Shaping a minibinder against a Pontibacter STAS/SEC14 protein

The surface this binder covers, on a STAS/SEC14 domain-containing protein from Pontibacter, is made of two loops and nearby stretches of helix, where acidic side chains sit beside hydrophobic ones.

The target sequence: MKLPFRADSETEKVLENKLVTIVYAPAESCILLKWKRQIDLQERKETFLWAYHFSKERKVRNWLIDDEEIYIITSEEKRWVENEWTQIVADSGIEKIAVYLPEEAYNAIQTNTEFTRKAQQNYKHHGKTEHEVFTDYETAMLWLRS

The starting 68-residue minibinder: SAEEEEARFRYRIRRMREAIAAAHEAGNYSLERELAEGLVKWLPYVRRRRRIVAFAAKQGLPLPPLGQ

One target loop carries Q38 and D40, the other runs from E68 to T74, and a helix presents E103 to A108. The binder meets them with two helices and the loop residues N28 and L66. All structures and binding effects here are computed rather than measured, and could be mistaken.

Each candidate adds mutations to the reference, the best design so far. Residues below belong to the binder unless marked as the target's.

Q: G38A+K41Q alters the second helix, where G38 grazes target I72 and K41 has no lasting contact. What is the predicted effect?

A: Improved binding, and this becomes the reference. A38 still only grazes I72 of the target, Q41 finds no partner, and W42 loses its hydrogen bond to the target E104 backbone. The contacts do not explain the gain, though alanine may steady the helix.

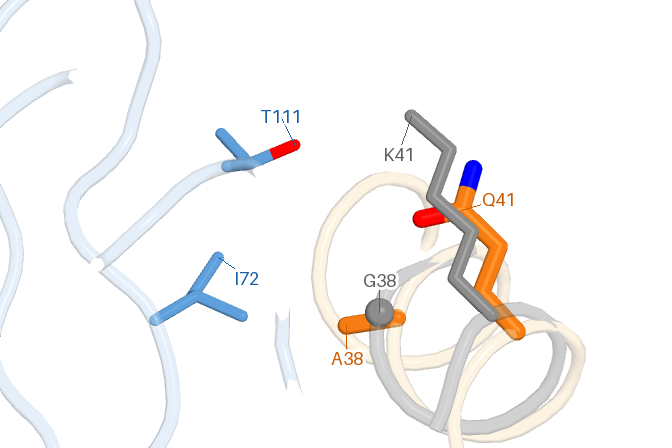
G38A+K41Q near target I72 and T111, with old side chains gray, new ones orange and target residues blue. Dashes in these pictures mark polar contacts in a single prediction; the description keeps to bonds found in a majority of the models.

Q: Y11 hydrogen-bonds to target E69, E34 touches target T74 and hydrogen-bonds to target S75, and L35 rests on target Q38 and I72. Is Y11L+E34H+L35M expected to keep, gain or lose binding?

A: Likely to lose a great deal. M35 adds target Y71, but L11 disengages and H34 keeps only target T74. The lost hydrogen bonds probably outweigh the added packing.

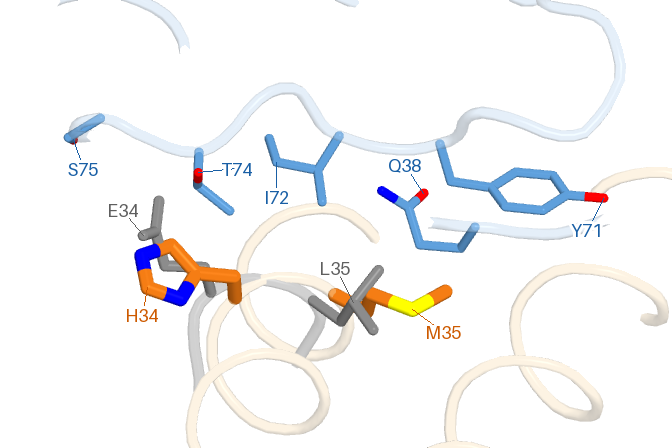
E34H+L35M beside target Q38, Y71, I72, T74 and S75.

Q: In the first helix, R8 and F9 lie against target E104, R8 forming a salt bridge. Is R8E+F9W a poorer binder than the reference?

A: Yes, it is predicted to be poorer. Both new residues touch target E104, but E8 puts negative beside negative, a likely penalty. R12 also leaves target A105.

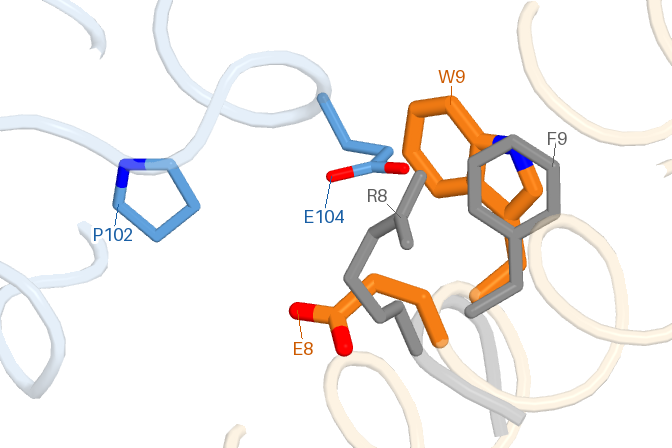
R8E+F9W beside target P102 and E104.

Q: R8T+F9L+R15K changes the same pair plus R15, which salt-bridges target E69 and leans on target Y71. How does binding respond?

A: It is predicted to be impaired. K15 keeps both contacts, but T8 cannot salt-bridge, L9 disengages, and Y11 loses its bond to target E69. A looser hold on the two target glutamates may be responsible.

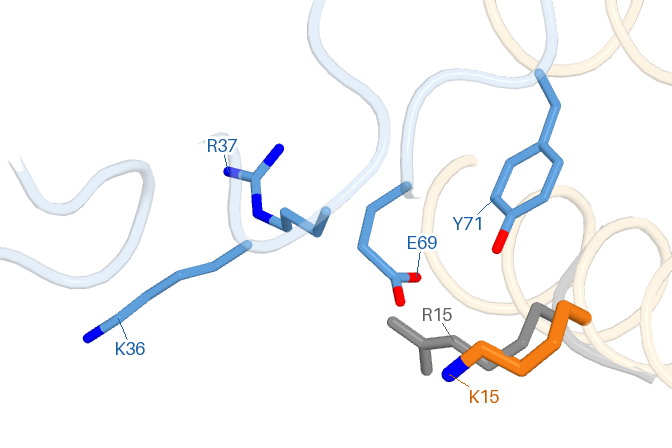
R15K with target K36, R37, E69 and Y71.

Q: A38 skims target I72, and L66 touches target E103. Should A38G+L66F keep, gain or lose binding?

A: It is expected to keep about the same binding, so the reference stays. G38 still skims its neighbour, F66 adds target E104, and R12 and W42 gain bonds to the target backbone, without a clear net benefit.

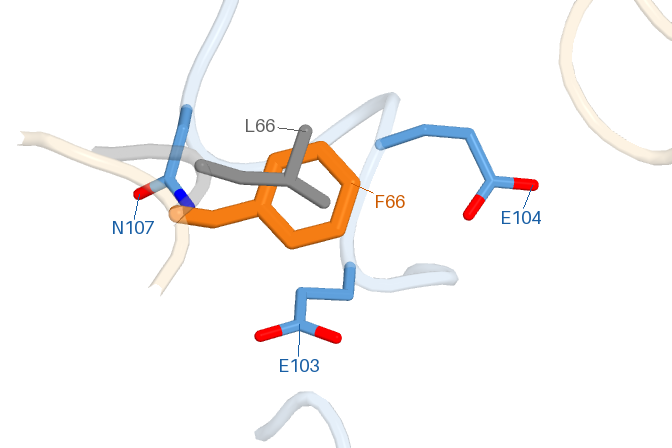
L66F near target E103, E104 and N107.

Q: W42 lies against target E104 and A108, and L66 against target E103. Does W42F+L66K make a poorer binder?

A: No, a better one by prediction, and the new reference. F42 keeps both contacts with a smaller ring, while K66 adds a salt bridge to target E103, plausibly suiting this acidic patch. Y11, R12 and A38 also gain contacts with target E69, I70 and I72, respectively.

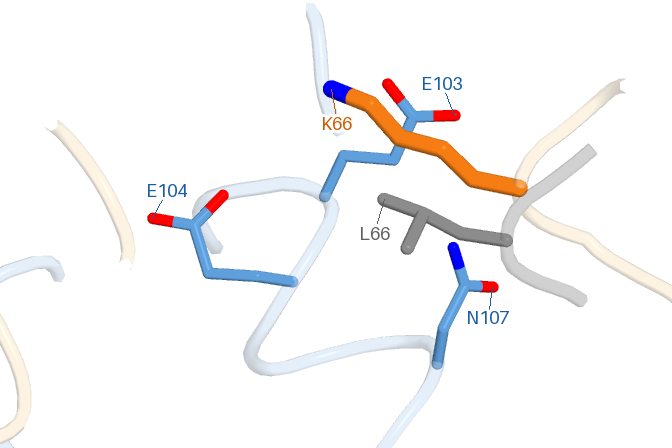
L66K near target E103, E104 and N107.

Q: R8 pairs with target E104, and Y45 on the second helix covers target E104, N107 and A108. What does R8D+Y45F do?

A: It impairs predicted binding. D8 brings a like charge to target E104, F45 retains only target A108, and R12 loses its bonds to the target backbone. The resemblance to R8E suggests repulsion contributes.

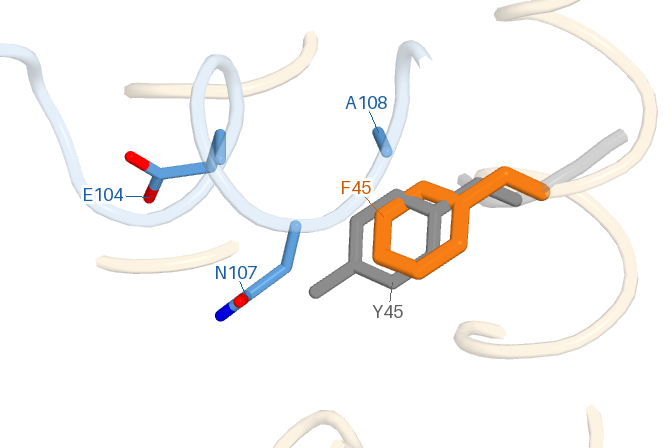
Y45F with target E104, N107 and A108.

Q: R8A+L31F replaces that same arginine and a second-helix leucine resting on target Q38. Is binding likely to hold, rise or fall?

A: It is predicted to fall sharply. F31 spreads over target Q38, D40, I72 and T74, but A8 hardly reaches target E104 and A38 slips from target I72. The missing salt bridge or the bulkier ring could be at fault.

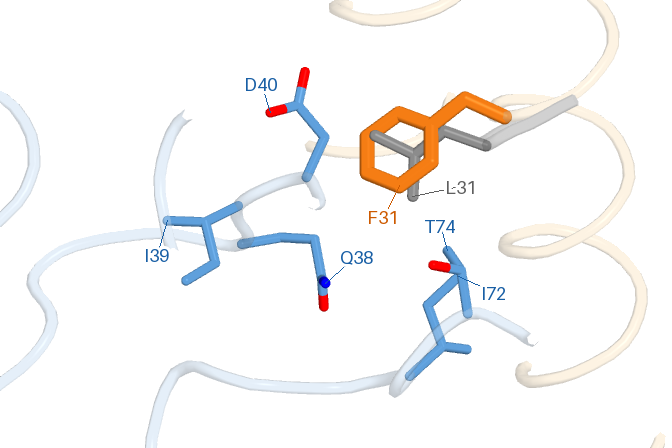
L31F among target Q38, I39, D40, I72 and T74.

Q: A38 sits against target I72, Q41 brushes target I109 and T111, and K66 salt-bridges target E103. Is A38G+Q41K+K66L poorer than the reference?

A: Yes, its modelled binding is poorer. L66 touches target E103 and E104 without a charge pair, positions 38 and 41 lose contact, and R12 loses its bonds to the target backbone. These losses may add up.

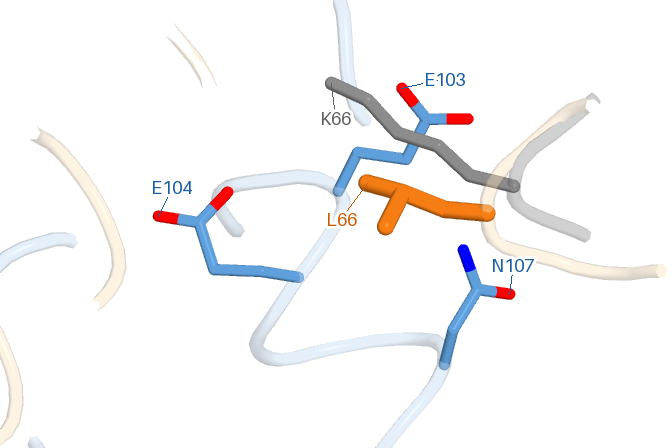
K66L near target E103, E104 and N107.

Q: R12 hydrogen-bonds to the backbone of target E68 and I70 and lies against target Y71 and A105. Further along the first helix, A19 grazes target Q38 and Y71. What follows from R12F+A19R?

A: Greatly impaired binding is predicted. F12 keeps only target Y71, R19 gains nothing, and K66 loses its salt bridge. A phenyl ring cannot donate hydrogen bonds to backbone carbonyls, which probably matters here.

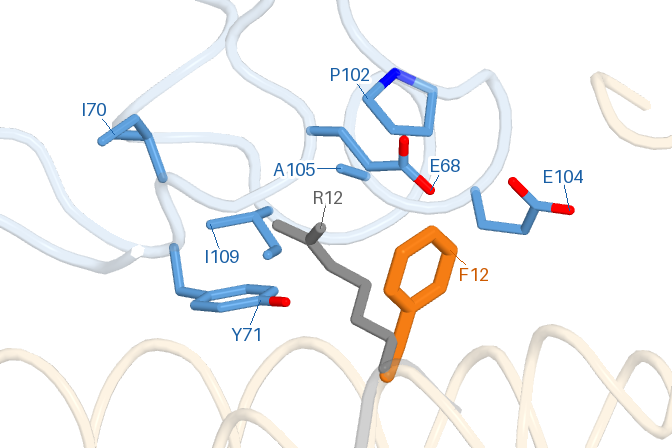
R12F among target E68, I70, Y71 and A105.

Q: A7 has no stable contact, Y45 covers target E104, N107 and A108, and K66 pairs with target E103. Would A7R+Y45F+K66Y keep, gain or lose binding?

A: It is expected to gain, and becomes the reference. F45 holds target N107 and A108, while Y66 trades the salt bridge for packing across target E103, E104 and N107. That broad ring contact may help, as might R7's charge near an acidic target, although R7 has no steady partner.

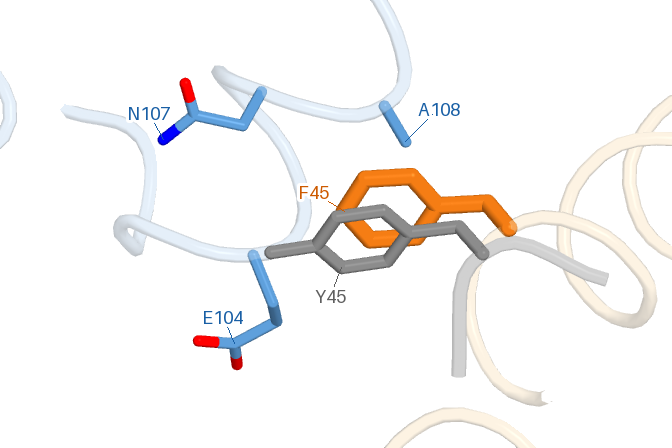
Y45F beside target E104, N107 and A108.

Q: F9 touches target E104, A38 touches target I72, and Q59 makes no lasting contact. Is F9L+A38G+Q59R a poorer binder?

A: No, it is predicted to be roughly equivalent, and the reference stands. L9 keeps the contact, G38 loosens, and R59 stays unengaged. Position 9 apparently does not require a ring.

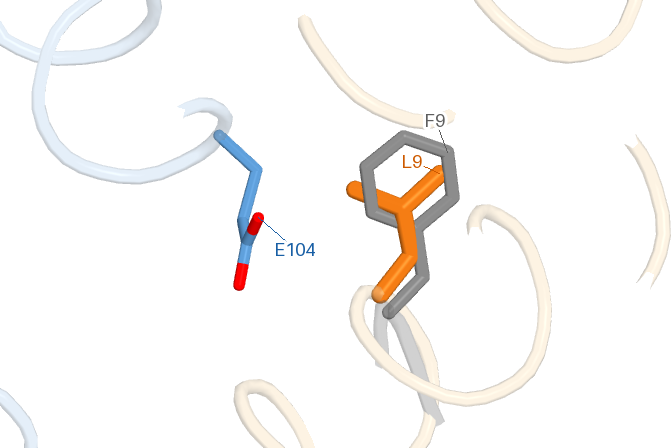
F9L beside target E104.

Q: A38G+Y66F removes a methyl group next to target I72 and the hydroxyl from a ring lying across target E103, E104 and N107. How does it fare?

A: Predicted binding is essentially unchanged, and neither mutation is carried forward. G38 has little contact, but F66 keeps the same partners, suggesting the ring matters more than its hydroxyl.

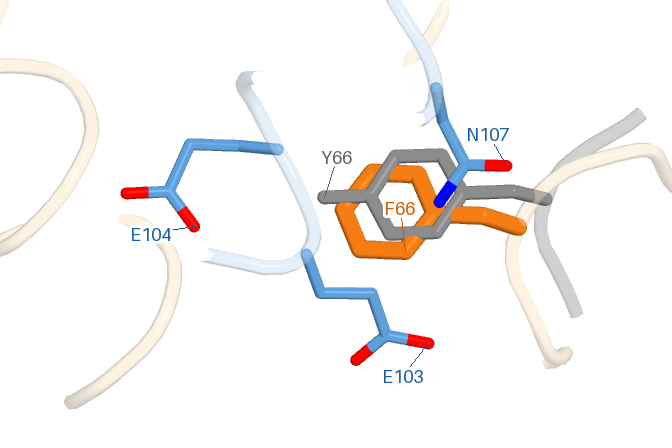
Y66F with target E103, E104 and N107.

Q: R15 now bonds to the target K36 backbone as well as engaging target E69 and Y71, while L31 lightly skirts both target loops. Should R15K+L31K keep, gain or lose binding?

A: It is expected to lose binding. K15 retains only target Y71, K31 stays marginal, and R12 and N28 lose their hydrogen bonds to the target. Lysine may be less able than arginine's branched tip to serve several partners.

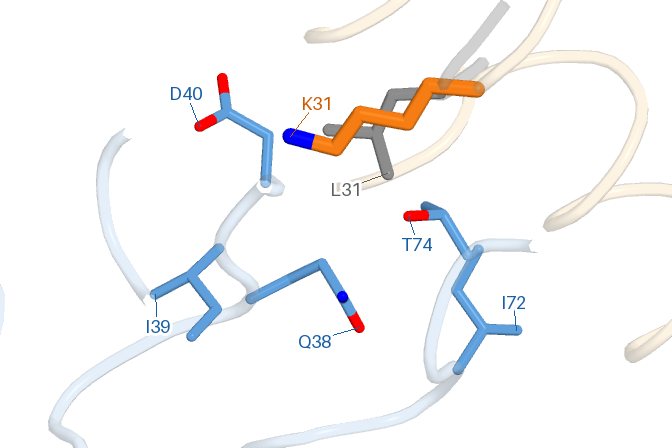
L31K among target Q38, I39, D40, I72 and T74.

Q: L31 skirts those loops, and L35 nestles against target Q38 and I72. Is L31M+L35F poorer than the reference?

A: Yes, far poorer in the prediction. M31 meets target D40 and F35 keeps its partners, but N28's bond to target D40 disappears. Larger side chains may shift the fit, though the contacts hardly explain so large a drop.

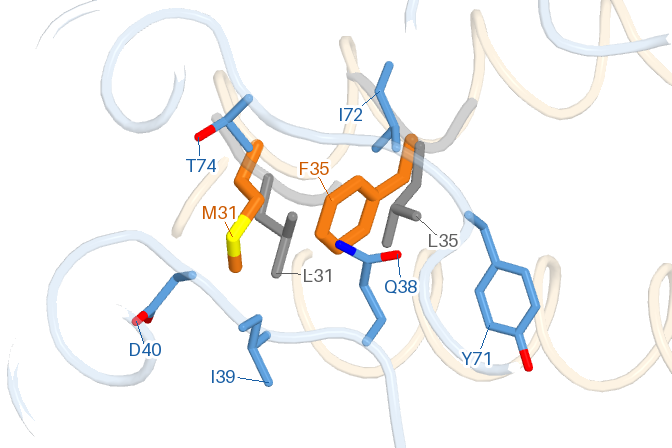
L31M+L35F near target Q38, D40, Y71 and I72.

Q: R8 salt-bridges target E104, A19 grazes target Q38 and Y71, and F42 rests on target A108. What is the effect of R8W+A19L+F42Y?

A: Severely impaired binding is predicted. All three pack more widely, and W8 and Y42 hydrogen-bond to target E104. However, R12 now pairs with that glutamate and leaves target I70 and A105, while R15 releases target K36. The new contacts may come at the expense of better ones.

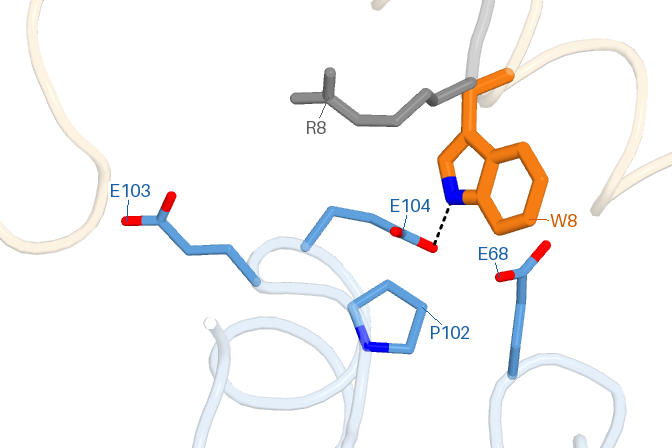
R8W with target E68, P102, E103 and E104.

Q: R12 grips the backbone of target E68 and I70, and E34 engages target T74 and S75. Is R12K+E34K expected to keep, gain or lose binding?

A: Likely to lose heavily. K12 touches target Y71 and E104, and K34 touches target I72, but neither preserves the hydrogen bonds, and N28 lets go of target D40. Losing these polar anchors together is the probable cause.

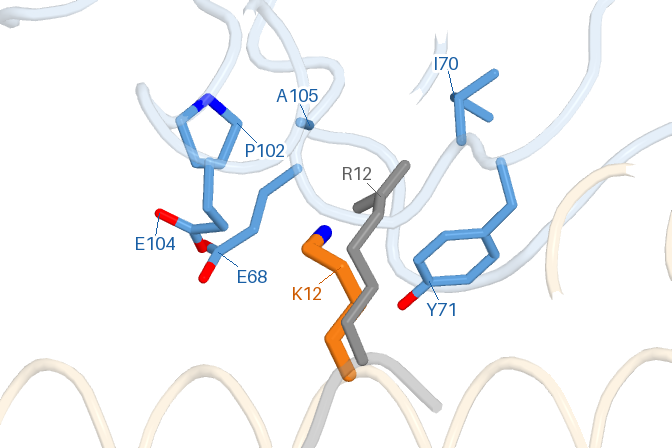
R12K among target E68, I70, Y71 and E104.

Q: Y11 and R15 both hold target E69, R15 also reaches target K36 and Y71, and F42 meets target A108. Is Y11H+R15Y+F42W a poorer binder?

A: Yes, it is predicted to be much poorer. The binder cannot be placed reliably, so its contacts are unknown. Since earlier references carry W42, suspicion falls more on the other two mutations.

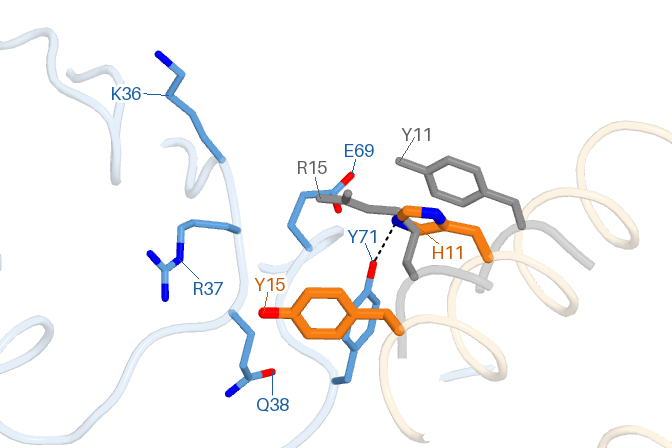
Y11H+R15Y near target K36, E69 and Y71.

Q: E34 hydrogen-bonds to both backbone and side chain of target S75, and F45 lies on target N107 and A108. What does E34I+F45K do?

A: It greatly impairs predicted binding. I34 touches only target I72, K45 swaps ring packing for a bond to the target A108 backbone, and R12 and N28 lose their hydrogen bonds. As with histidine and lysine at position 34, the missing carboxylate is a likely cause.

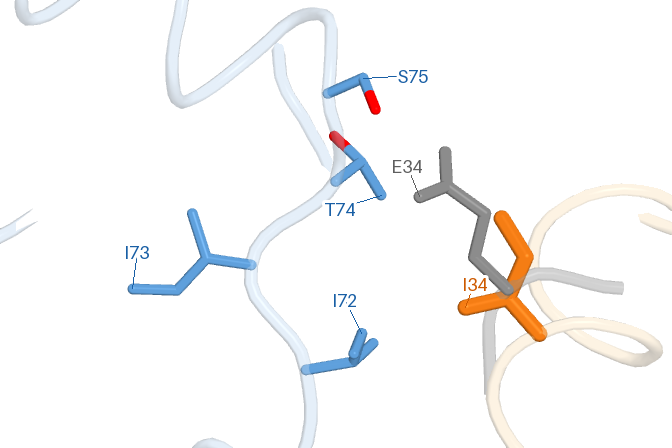
E34I beside target I72, I73, T74 and S75.

The best design overall is the reference established by A7R+Y45F+K66Y. It differs from the start by A7R+G38A+K41Q+W42F+Y45F+L66Y and is predicted to bind far better, with a confidently modelled interface.

Its sequence: SAEEEERRFRYRIRRMREAIAAAHEAGNYSLERELAEALVQFLPFVRRRRRIVAFAAKQGLPLPPYGQ

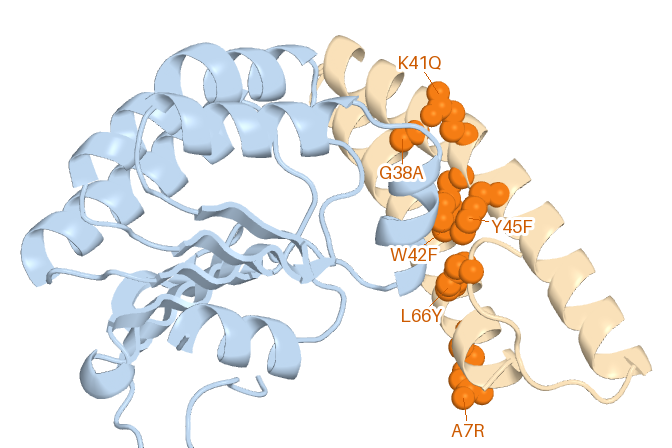
The final complex, with the target pale blue, the binder pale orange and side chains that differ from the start as orange spheres.

Because every candidate combines mutations, lessons about single positions are inferences. On the first helix, the predictions favor arginine at 8 for target E104, at 12 for the backbone of target E68 and I70, and at 15 for target E69 and the target K36 backbone. Y11 supports them at target E69, and M16, never varied, rests on target Y71. Nearby, they favor glutamate at 34 for target S75, leucines at 31 and 35, and an undisturbed bond from N28 to target D40.

Against the target helix, the predictions favor phenylalanine at 42 and 45 and tyrosine or phenylalanine at 66, where lysine also serves. Position 9 tolerates leucine, and 38 can take alanine or glycine. They disfavor acidic residues at 8, extra bulk at 19, 31 or 35, and added packing that costs the binder its arginine contacts or the hydrogen bonds of E34.